# Minibinder interface with a MarR family regulator

An arginine stands out from a helix of the target, a MarR family transcriptional regulator from Rhodobacterales, just past a loop bearing an aspartate. A helical 94-residue minibinder was modelled against this surface.

Target sequence: MTKHDFKASLGFQLTRATTIVQHAVDTALAPYDLTRISWIVLSAIRFDGKTSVTEVAKYVGMERTAVSRIISRLEQQHVLARGKCPSDGRASQLQVTDKGETLCQTVPEVIQSAMSPLLMDLSPNQVRELGQVLDRIQPGQTPSWPK

Starting binder: SSSELDLELNSKEDKIGYYTAMSAVEEFAASGEDNEAVLDNARFDLSFIKKISPSIYNKVIEFFESKGVSEESLFDDKFLVKALRALLEALDSQ

Computed backbone of the complex, before any changes:
């Protein structure tokens, strides 16, 4: 066991960087009536071929009921719709609407523009190396708590 | 009376505050109620909302107080969980 608390210091730095990035992304998405997670959900449907609540939840690693709420909100916003399957009147598929398609074509650049000022003092090589280092951080064994 | 949270989005800052609050409760719902990292992020989100939109922040805090959670108690995970659960329900009903 080390005598210094470098993990707490690294943990503080990662938490600080995460909150800075997340708030910049929320700021950039708010004019489009999107949250960080609703953008991830829309992206899974538009770019990764997911067409049901269950598929999206599994793909993004989130609780199914939480994903269902987000999809319902995106439907209320007319960003998503349910398509009908003529051969199976029960198997509706999530589809991106024209409004949702416009968002999917617009938002990636909006996010990139929000990120640029945050990364301004980093070279492209430093950003790439940071990503590589972060990818090497692995989950350890964690104790289960009683249920 | 209204236990509902009635947020008027009168400015860009209010809109940012609103969607940051939604992000916080969505992450809370997505990760399970016991996730310490998500609860800490929610505290950072509330601090950010306070800074960017005091109007939205004050309405959120008043709503928490109407549910028996004081602003001072939000350092306690049990009270924060109660607050976030109530907020999630309020925002879903809109």
């Amino acid at each position: 066991m080390t005598k210094h608390d470098f993990k707490a210091s690294l943990g503080f730095q990662l938490t600080r960087a995460t909150t800075i990035v997340q708030h910049a992304v929320d700021t950039a998405l708010a004019p489009y009536d999107l949250t960080r997670i609703s953008w991830i959900v829309l992206s899974a449907i538009r770019f990764d071929g997911k067409t049901s609540v269950t598929e999206v939840a599994k793909y993004v690693g989130m609780e199914r009921t939480a994903v269902s709420r987000i999809i319902s909100r995106l439907e209320q916003q007319h960003v998503l719709a349910r398509g009908k399957c003529p051969s199976d009147g029960r198997a509706s598929q999530l589809q991106v609407t024209d409004k949702g398609e416009t968002l999917c074509q617009t938002v990636p650049e909006v996010i990139q523009s929000a990120m640029s000022p945050l990364l301004m003092d980093l070279s492209p090589n430093q950003v790439r190396e940071l990503g590589q280092v972060l990818d090497r951080i692995q989950p350890g064994q964690t104790p289960s708590w009683p249920k | 009376s209204s236990s509902e949270l009635d947020l008027e989005l009168n400015s860009k800052e209010d809109k940012i505050g609103y969607y940051t609050a939604m992000s916080a409760v969505e992450e809370f719902a997505a990760s399970g109620e016991d996730n310490e990292a998500v609860l800490d992020n929610a505290r950072f989100d509330l601090s950010f909302i306070k800074k960017i939109s005091p109007s939205i922040y004050n309405k959120v805090i008043e709503f928490f107080e109407s549910k028996g959670v004081s602003e001072e108690s939000l350092f306690d995970d049990k009270f924060l969980v109660k607050a976030l659960r109530a907020l999630l329900e309020a925002l879903d009903s809109q």

Structures and outcomes alike were computed, with each swap's effect inferred from predicted complexes and nothing measured.

## Contacts of the first two binder helices

The first mutant combined I16V, D45Q, F48Y and L88T. Ile16 had rested on target Thr27 and Ala30, Asp45 and Phe48 on target His23, and Leu88 had grazed target Arg69. The set was predicted to diminish binding. No reliable placement emerged, leaving the cause open.

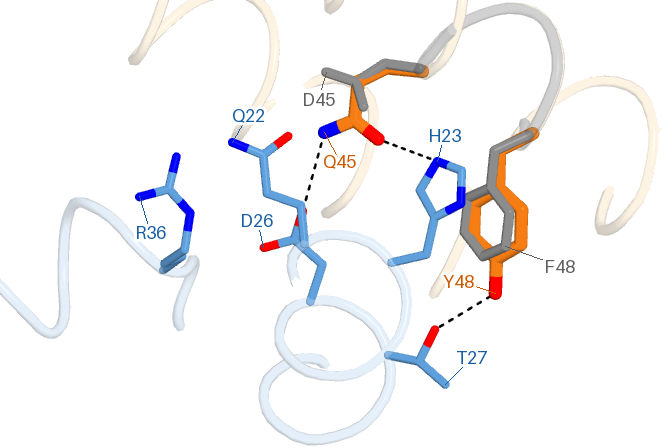
D45Q and F48Y near target His23 and Thr27, with old side chains gray, new ones orange and target residues blue. The close-ups each come from a single predicted structure, whose polar contacts are dashed; the text counts only contacts that most of the models share.

K15R, E27K, A30T and N41L came next. Lys15 had paired with target Asp33 and Glu27 with target Arg36, while binder Ala30 met target Met62 and Asn41 made little contact. Predicted binding fell sharply, and the docking was uncertain. Lys27 may have turned attraction to Arg36 into repulsion.

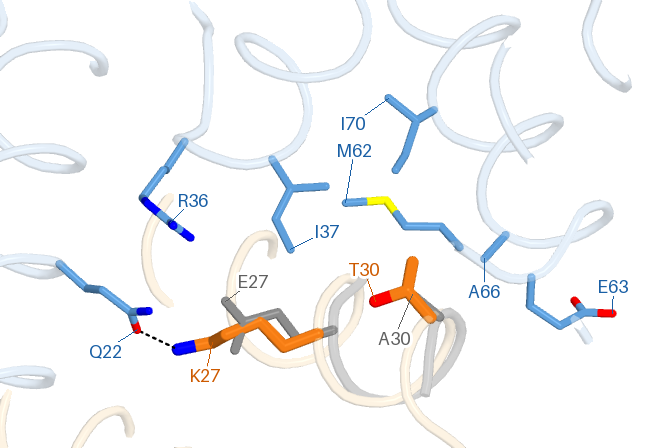
A30T and E27K beside target Arg36, Ile37 and Met62.

Y19M and F44D replaced two aromatics: Tyr19 had touched target Ala30 and hydrogen-bonded to Asp33, and Phe44 had lain on target Thr15 and Thr19. The pair was predicted to boost binding greatly and became the working design. Met19 spread along target Ala30, Asp33, Leu34 and Thr35, Asp44 hydrogen-bonded to target Thr19, and Asn41 reached target Gln22. A smaller residue at 44 perhaps let the second helix settle better.

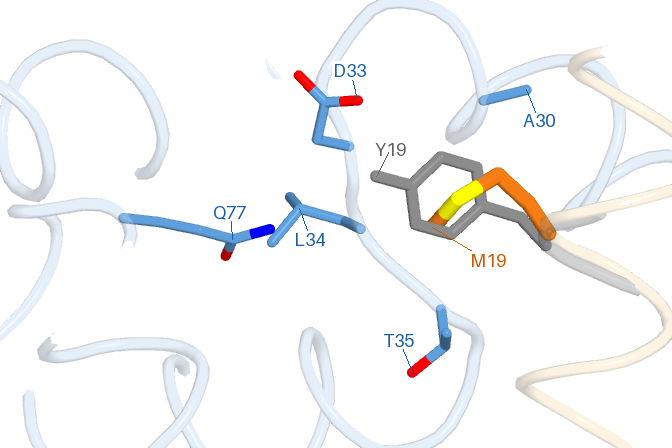
Y19M beside target Ala30, Asp33, Leu34 and Thr35.

## Around target Arg36 and Gln22

One mutant carried K15P, S23Y, A24V and A29G. Lys15 had held target Asp33, Ser23 had hydrogen-bonded to target Asp26 and the Arg36 backbone, and both alanines were peripheral. Binding was predicted to diminish steeply, with no dependable complex. Tyrosine may have crowded the serine's niche, and proline and glycine tend to destabilize helices.

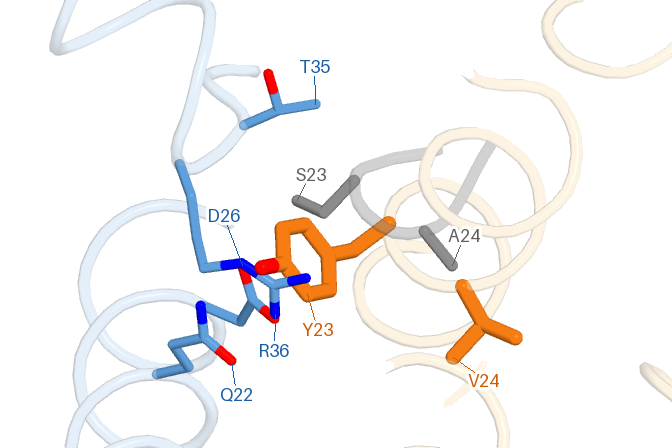
S23Y and A24V, overlaid on the earlier pose, near target Asp26 and Arg36.

A24R was paired with D92E. Ala24 had skimmed target Arg36, and Asp92 had formed a salt bridge with target Arg69. A large predicted loss of binding followed. Arg24 hydrogen-bonded to target Gln22 but sat close to Arg36, probably repelling it, while Glu92 kept no steady contact.

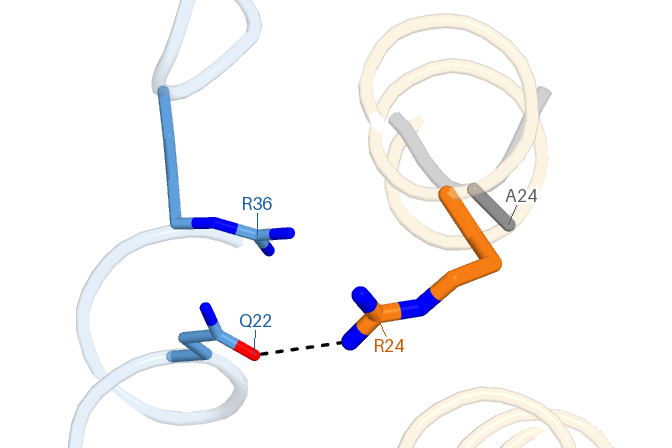
A24R beside target Gln22 and Arg36.

M22F, N41Q, F48Y and D92N altered residues that had met target Arg73, Gln22, His23 and Arg69, respectively. Together they were predicted to diminish binding. Gln41, Tyr48 and Asn92 added hydrogen bonds to target Thr19, Thr27 and Arg73. Losing the salt bridge at 92 and Ser23's hold on target Arg36 may have outweighed them.

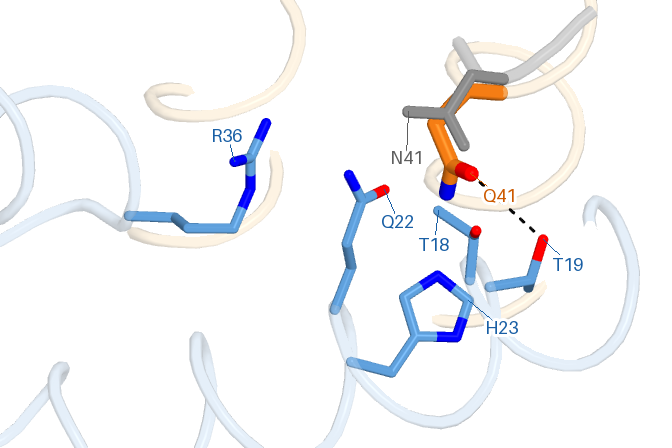
N41Q near target Thr19 and Gln22.

## Target Arg69, Arg73 and His23

E26H and A29Q arrived together. Glu26 had hydrogen-bonded to target Thr35, leaned on Ile70 and paired with Arg73, whereas Ala29 only brushed the target. The mutant was predicted to diminish binding severely and could not be placed with confidence. Removing an acid from this basic patch was a plausible cause.

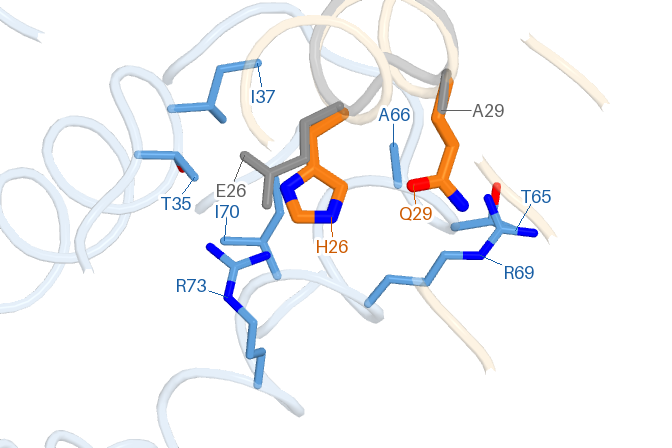
E26H and A29Q, superposed on the earlier pose, near target Thr35, Arg69 and Arg73.

F48R and D92E changed the ring against target His23 and the acid paired with target Arg69. Predicted binding declined. Arg48 still touched His23 and gained a hydrogen bond to target Thr27, and Glu92 kept the salt bridge. Ser23 and Asn41, however, lost hydrogen bonds to the target, suggesting a small shift in fit.

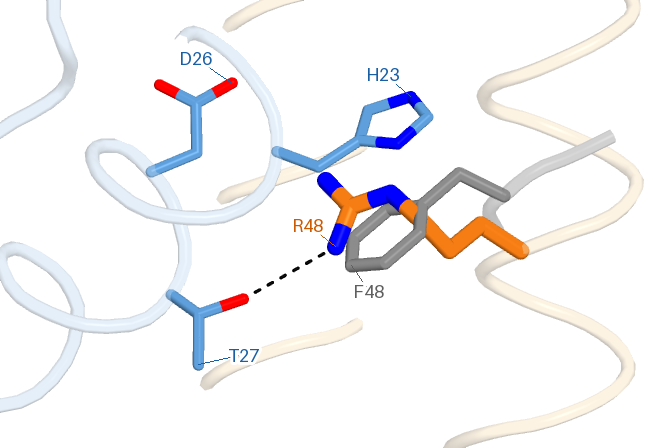
F48R beside target His23 and Thr27.

E26D and E27D shortened two acids, which had paired with target Arg73 and Arg36, respectively. This was predicted to boost binding, and both swaps entered the working design. Asp26 of the binder bridged target Arg69 as well as Arg73, kept Thr35 and Ile70, and added Ile37. Asp27 retained Arg36. Binder Ala29 and Leu88 now pressed on Arg69, so shorter acids may have allowed a closer approach.

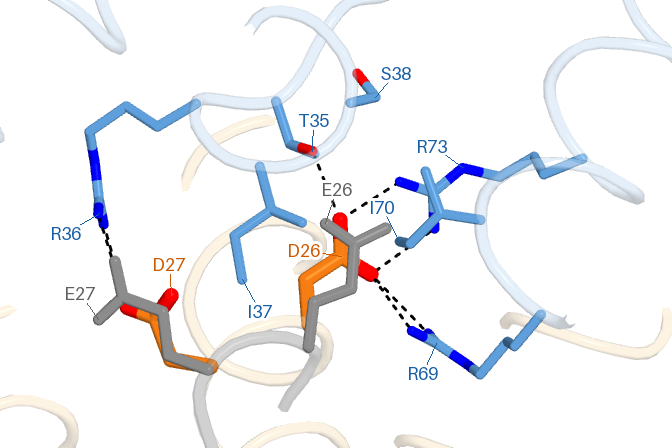
E26D and E27D among target Thr35, Arg36, Arg69 and Arg73.

## Target Thr19 and the Asp33 loop

The following mutant held N41Q, D44P, E65K and L88Q. Asn41 had hydrogen-bonded to target Gln22, Asp44 had touched target Thr19, Leu88 had met target Arg69, and Glu65 had no steady partner. The four were predicted to boost binding and were carried forward. Gln41 packed against and hydrogen-bonded to Thr19, while Pro44 and Gln88 made only glancing contacts and Lys65 none. These contacts did not clearly explain the gain.

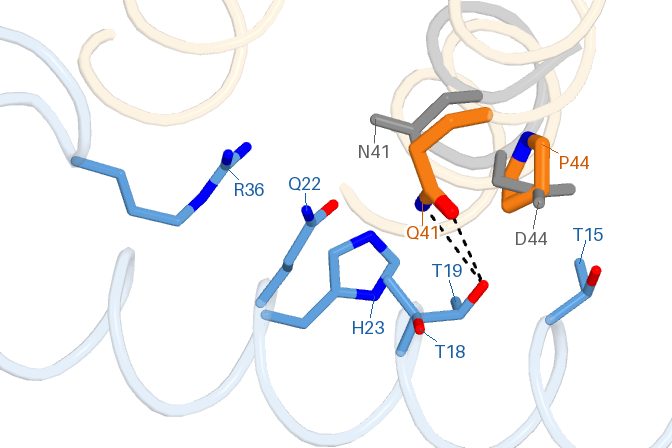
N41Q and D44P near target Thr19, Gln22 and His23.

S2E changed a residue away from the interface, and M19Y one lying on target Ala30, Asp33 and Leu34. Predicted binding was essentially unchanged, so the working design stood. Tyr19 kept those contacts and regained its hydrogen bond to Asp33. This hinted that the earlier gain owed more to replacing Phe44, although the background had since changed.

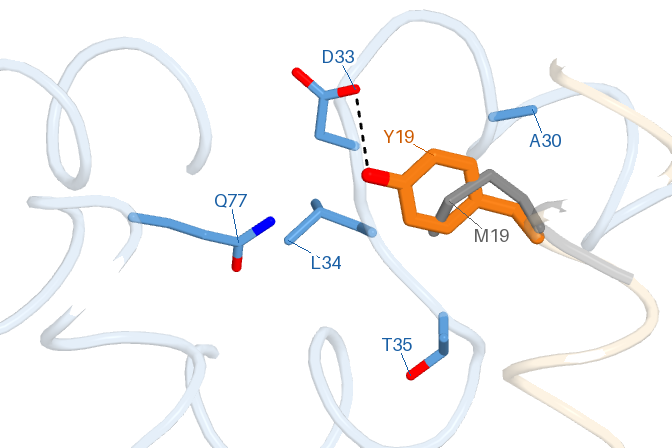
M19Y against target Ala30, Asp33 and Leu34.

## Along the first binder helix

T20K, D26M, D27Q and F48Q were tried together. Thr20 had grazed target Asp26, the two binder aspartates had engaged target Arg36, Arg69 and Arg73, and Phe48 had covered target His23. The combination was predicted to diminish binding drastically, without a trustworthy pose. Neutralizing both acids was the likeliest reason.

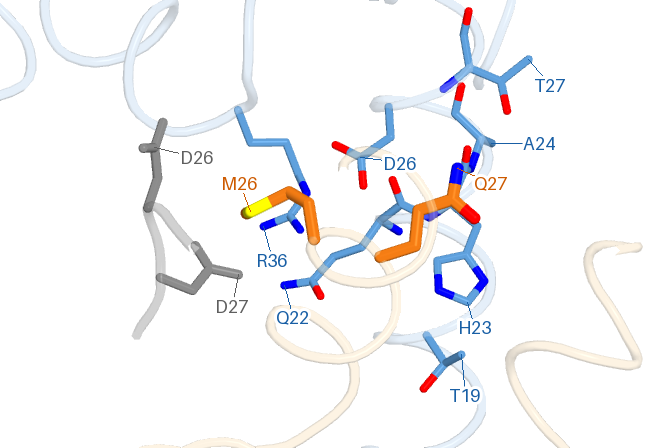
D26M and D27Q, laid onto the earlier pose, with target His23, Asp26 and Arg36.

A30W and F48Q replaced the binder's contacts with target Met62 and His23. The prediction was for weaker binding. Trp30 reached target Ile37, Ile40, Met62 and the Gly61 backbone, and Gln48 stayed on His23. The added contacts may not have offset tryptophan's bulk or the loss of the ring at 48.

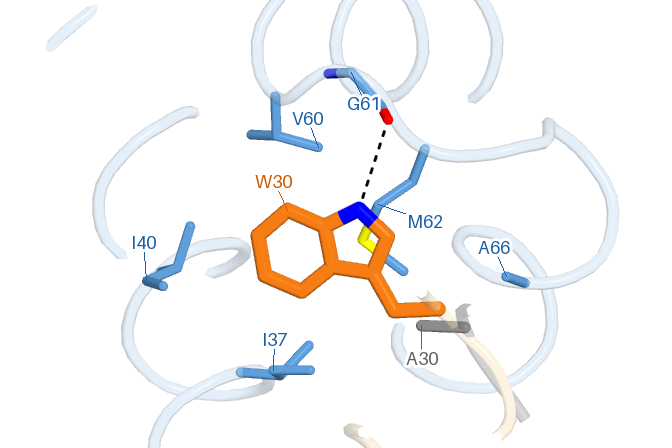
A30W among target Ile37, Ile40, Gly61 and Met62.

K15Y and M19R targeted two residues that had touched target Ala30 and Asp33, Lys15 through a salt bridge to the latter. They were predicted to diminish binding markedly, and the complex was poorly defined. Tyrosine could not supply that bridge, and arginine may have suited the partly nonpolar seat at 19 poorly.

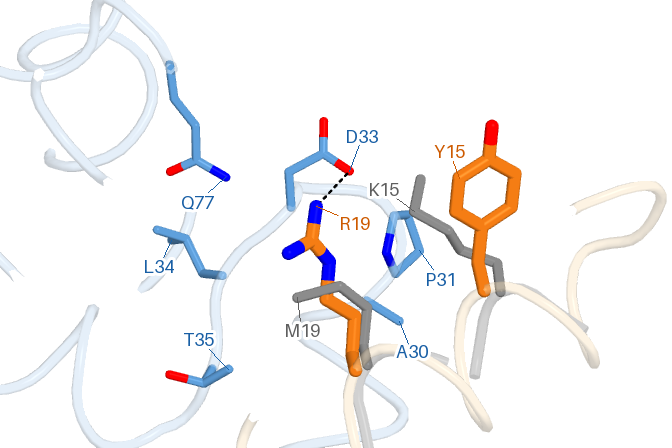
M19R and K15Y near target Ala30, Asp33 and Leu34.

M19R also appeared with M22R, replacing the methionines on the target's Asp33 loop and Arg73. Predicted binding again dropped steeply, with no credible docking. Arg22 would presumably have faced the like charge of Arg73.

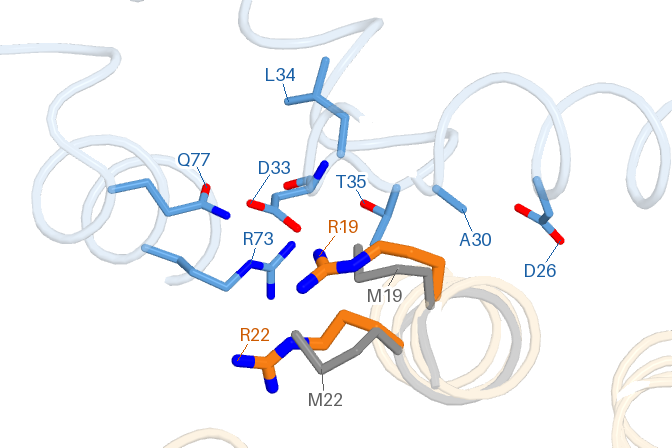
M19R and M22R near target Asp33, Leu34 and Arg73.

M22R was then combined with S23W. Met22 had lain against target Arg73, and Ser23 had hydrogen-bonded to target Asp26 and Arg36. This mutant was predicted to diminish binding heavily and gave no reliable arrangement. Charge repulsion, crowding by tryptophan or both could have been responsible.

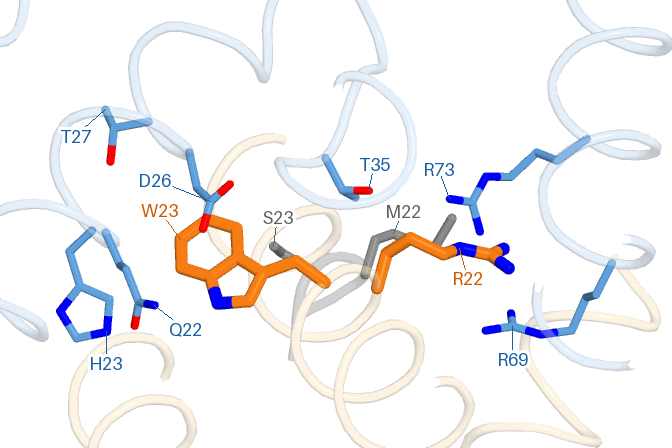
S23W and M22R near target Asp26, Thr35 and Arg73.

## The resulting interface

The best design carried Y19M, E26D, E27D, N41Q, D44P (following F44D), E65K and L88Q. It had a confidently modelled interface and was predicted to bind far better than the start.

Final binder: SSSELDLELNSKEDKIGYMTAMSAVDDFAASGEDNEAVLDQARPDLSFIKKISPSIYNKVIEFFKSKGVSEESLFDDKFLVKALRALQEALDSQ

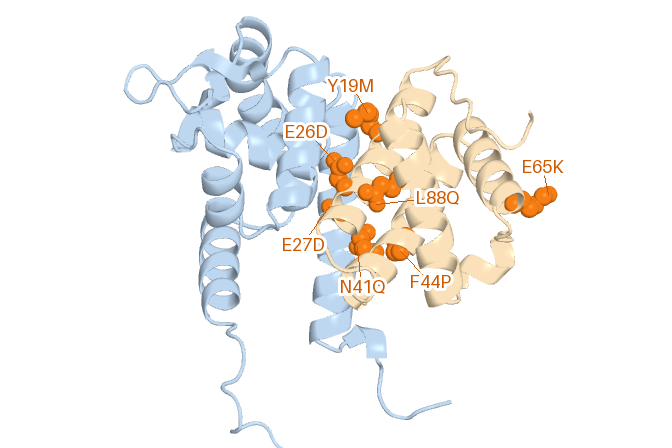
The final complex, with the target pale blue, the binder pale orange and side chains differing from the start as orange spheres.

Because swaps came in groups, preferences at single positions remained inferences. The predictions favored short acids at binder positions 26 and 27 facing target Arg69, Arg73 and Arg36, supported by Asp92. They also favored Lys15 opposite target Asp33, methionine or tyrosine at 19 along that loop, Met22 against Arg73, a small hydrogen-bonding residue at 23 and alanine at 30. On the second helix, Gln41 and a compact residue at 44 suited target Thr19, with Asp45 and Phe48 on target His23. The features to avoid were positive charge at 19, 22, 24 or 27, bulk at 23 or 30, and loss of the acids facing the target's arginines.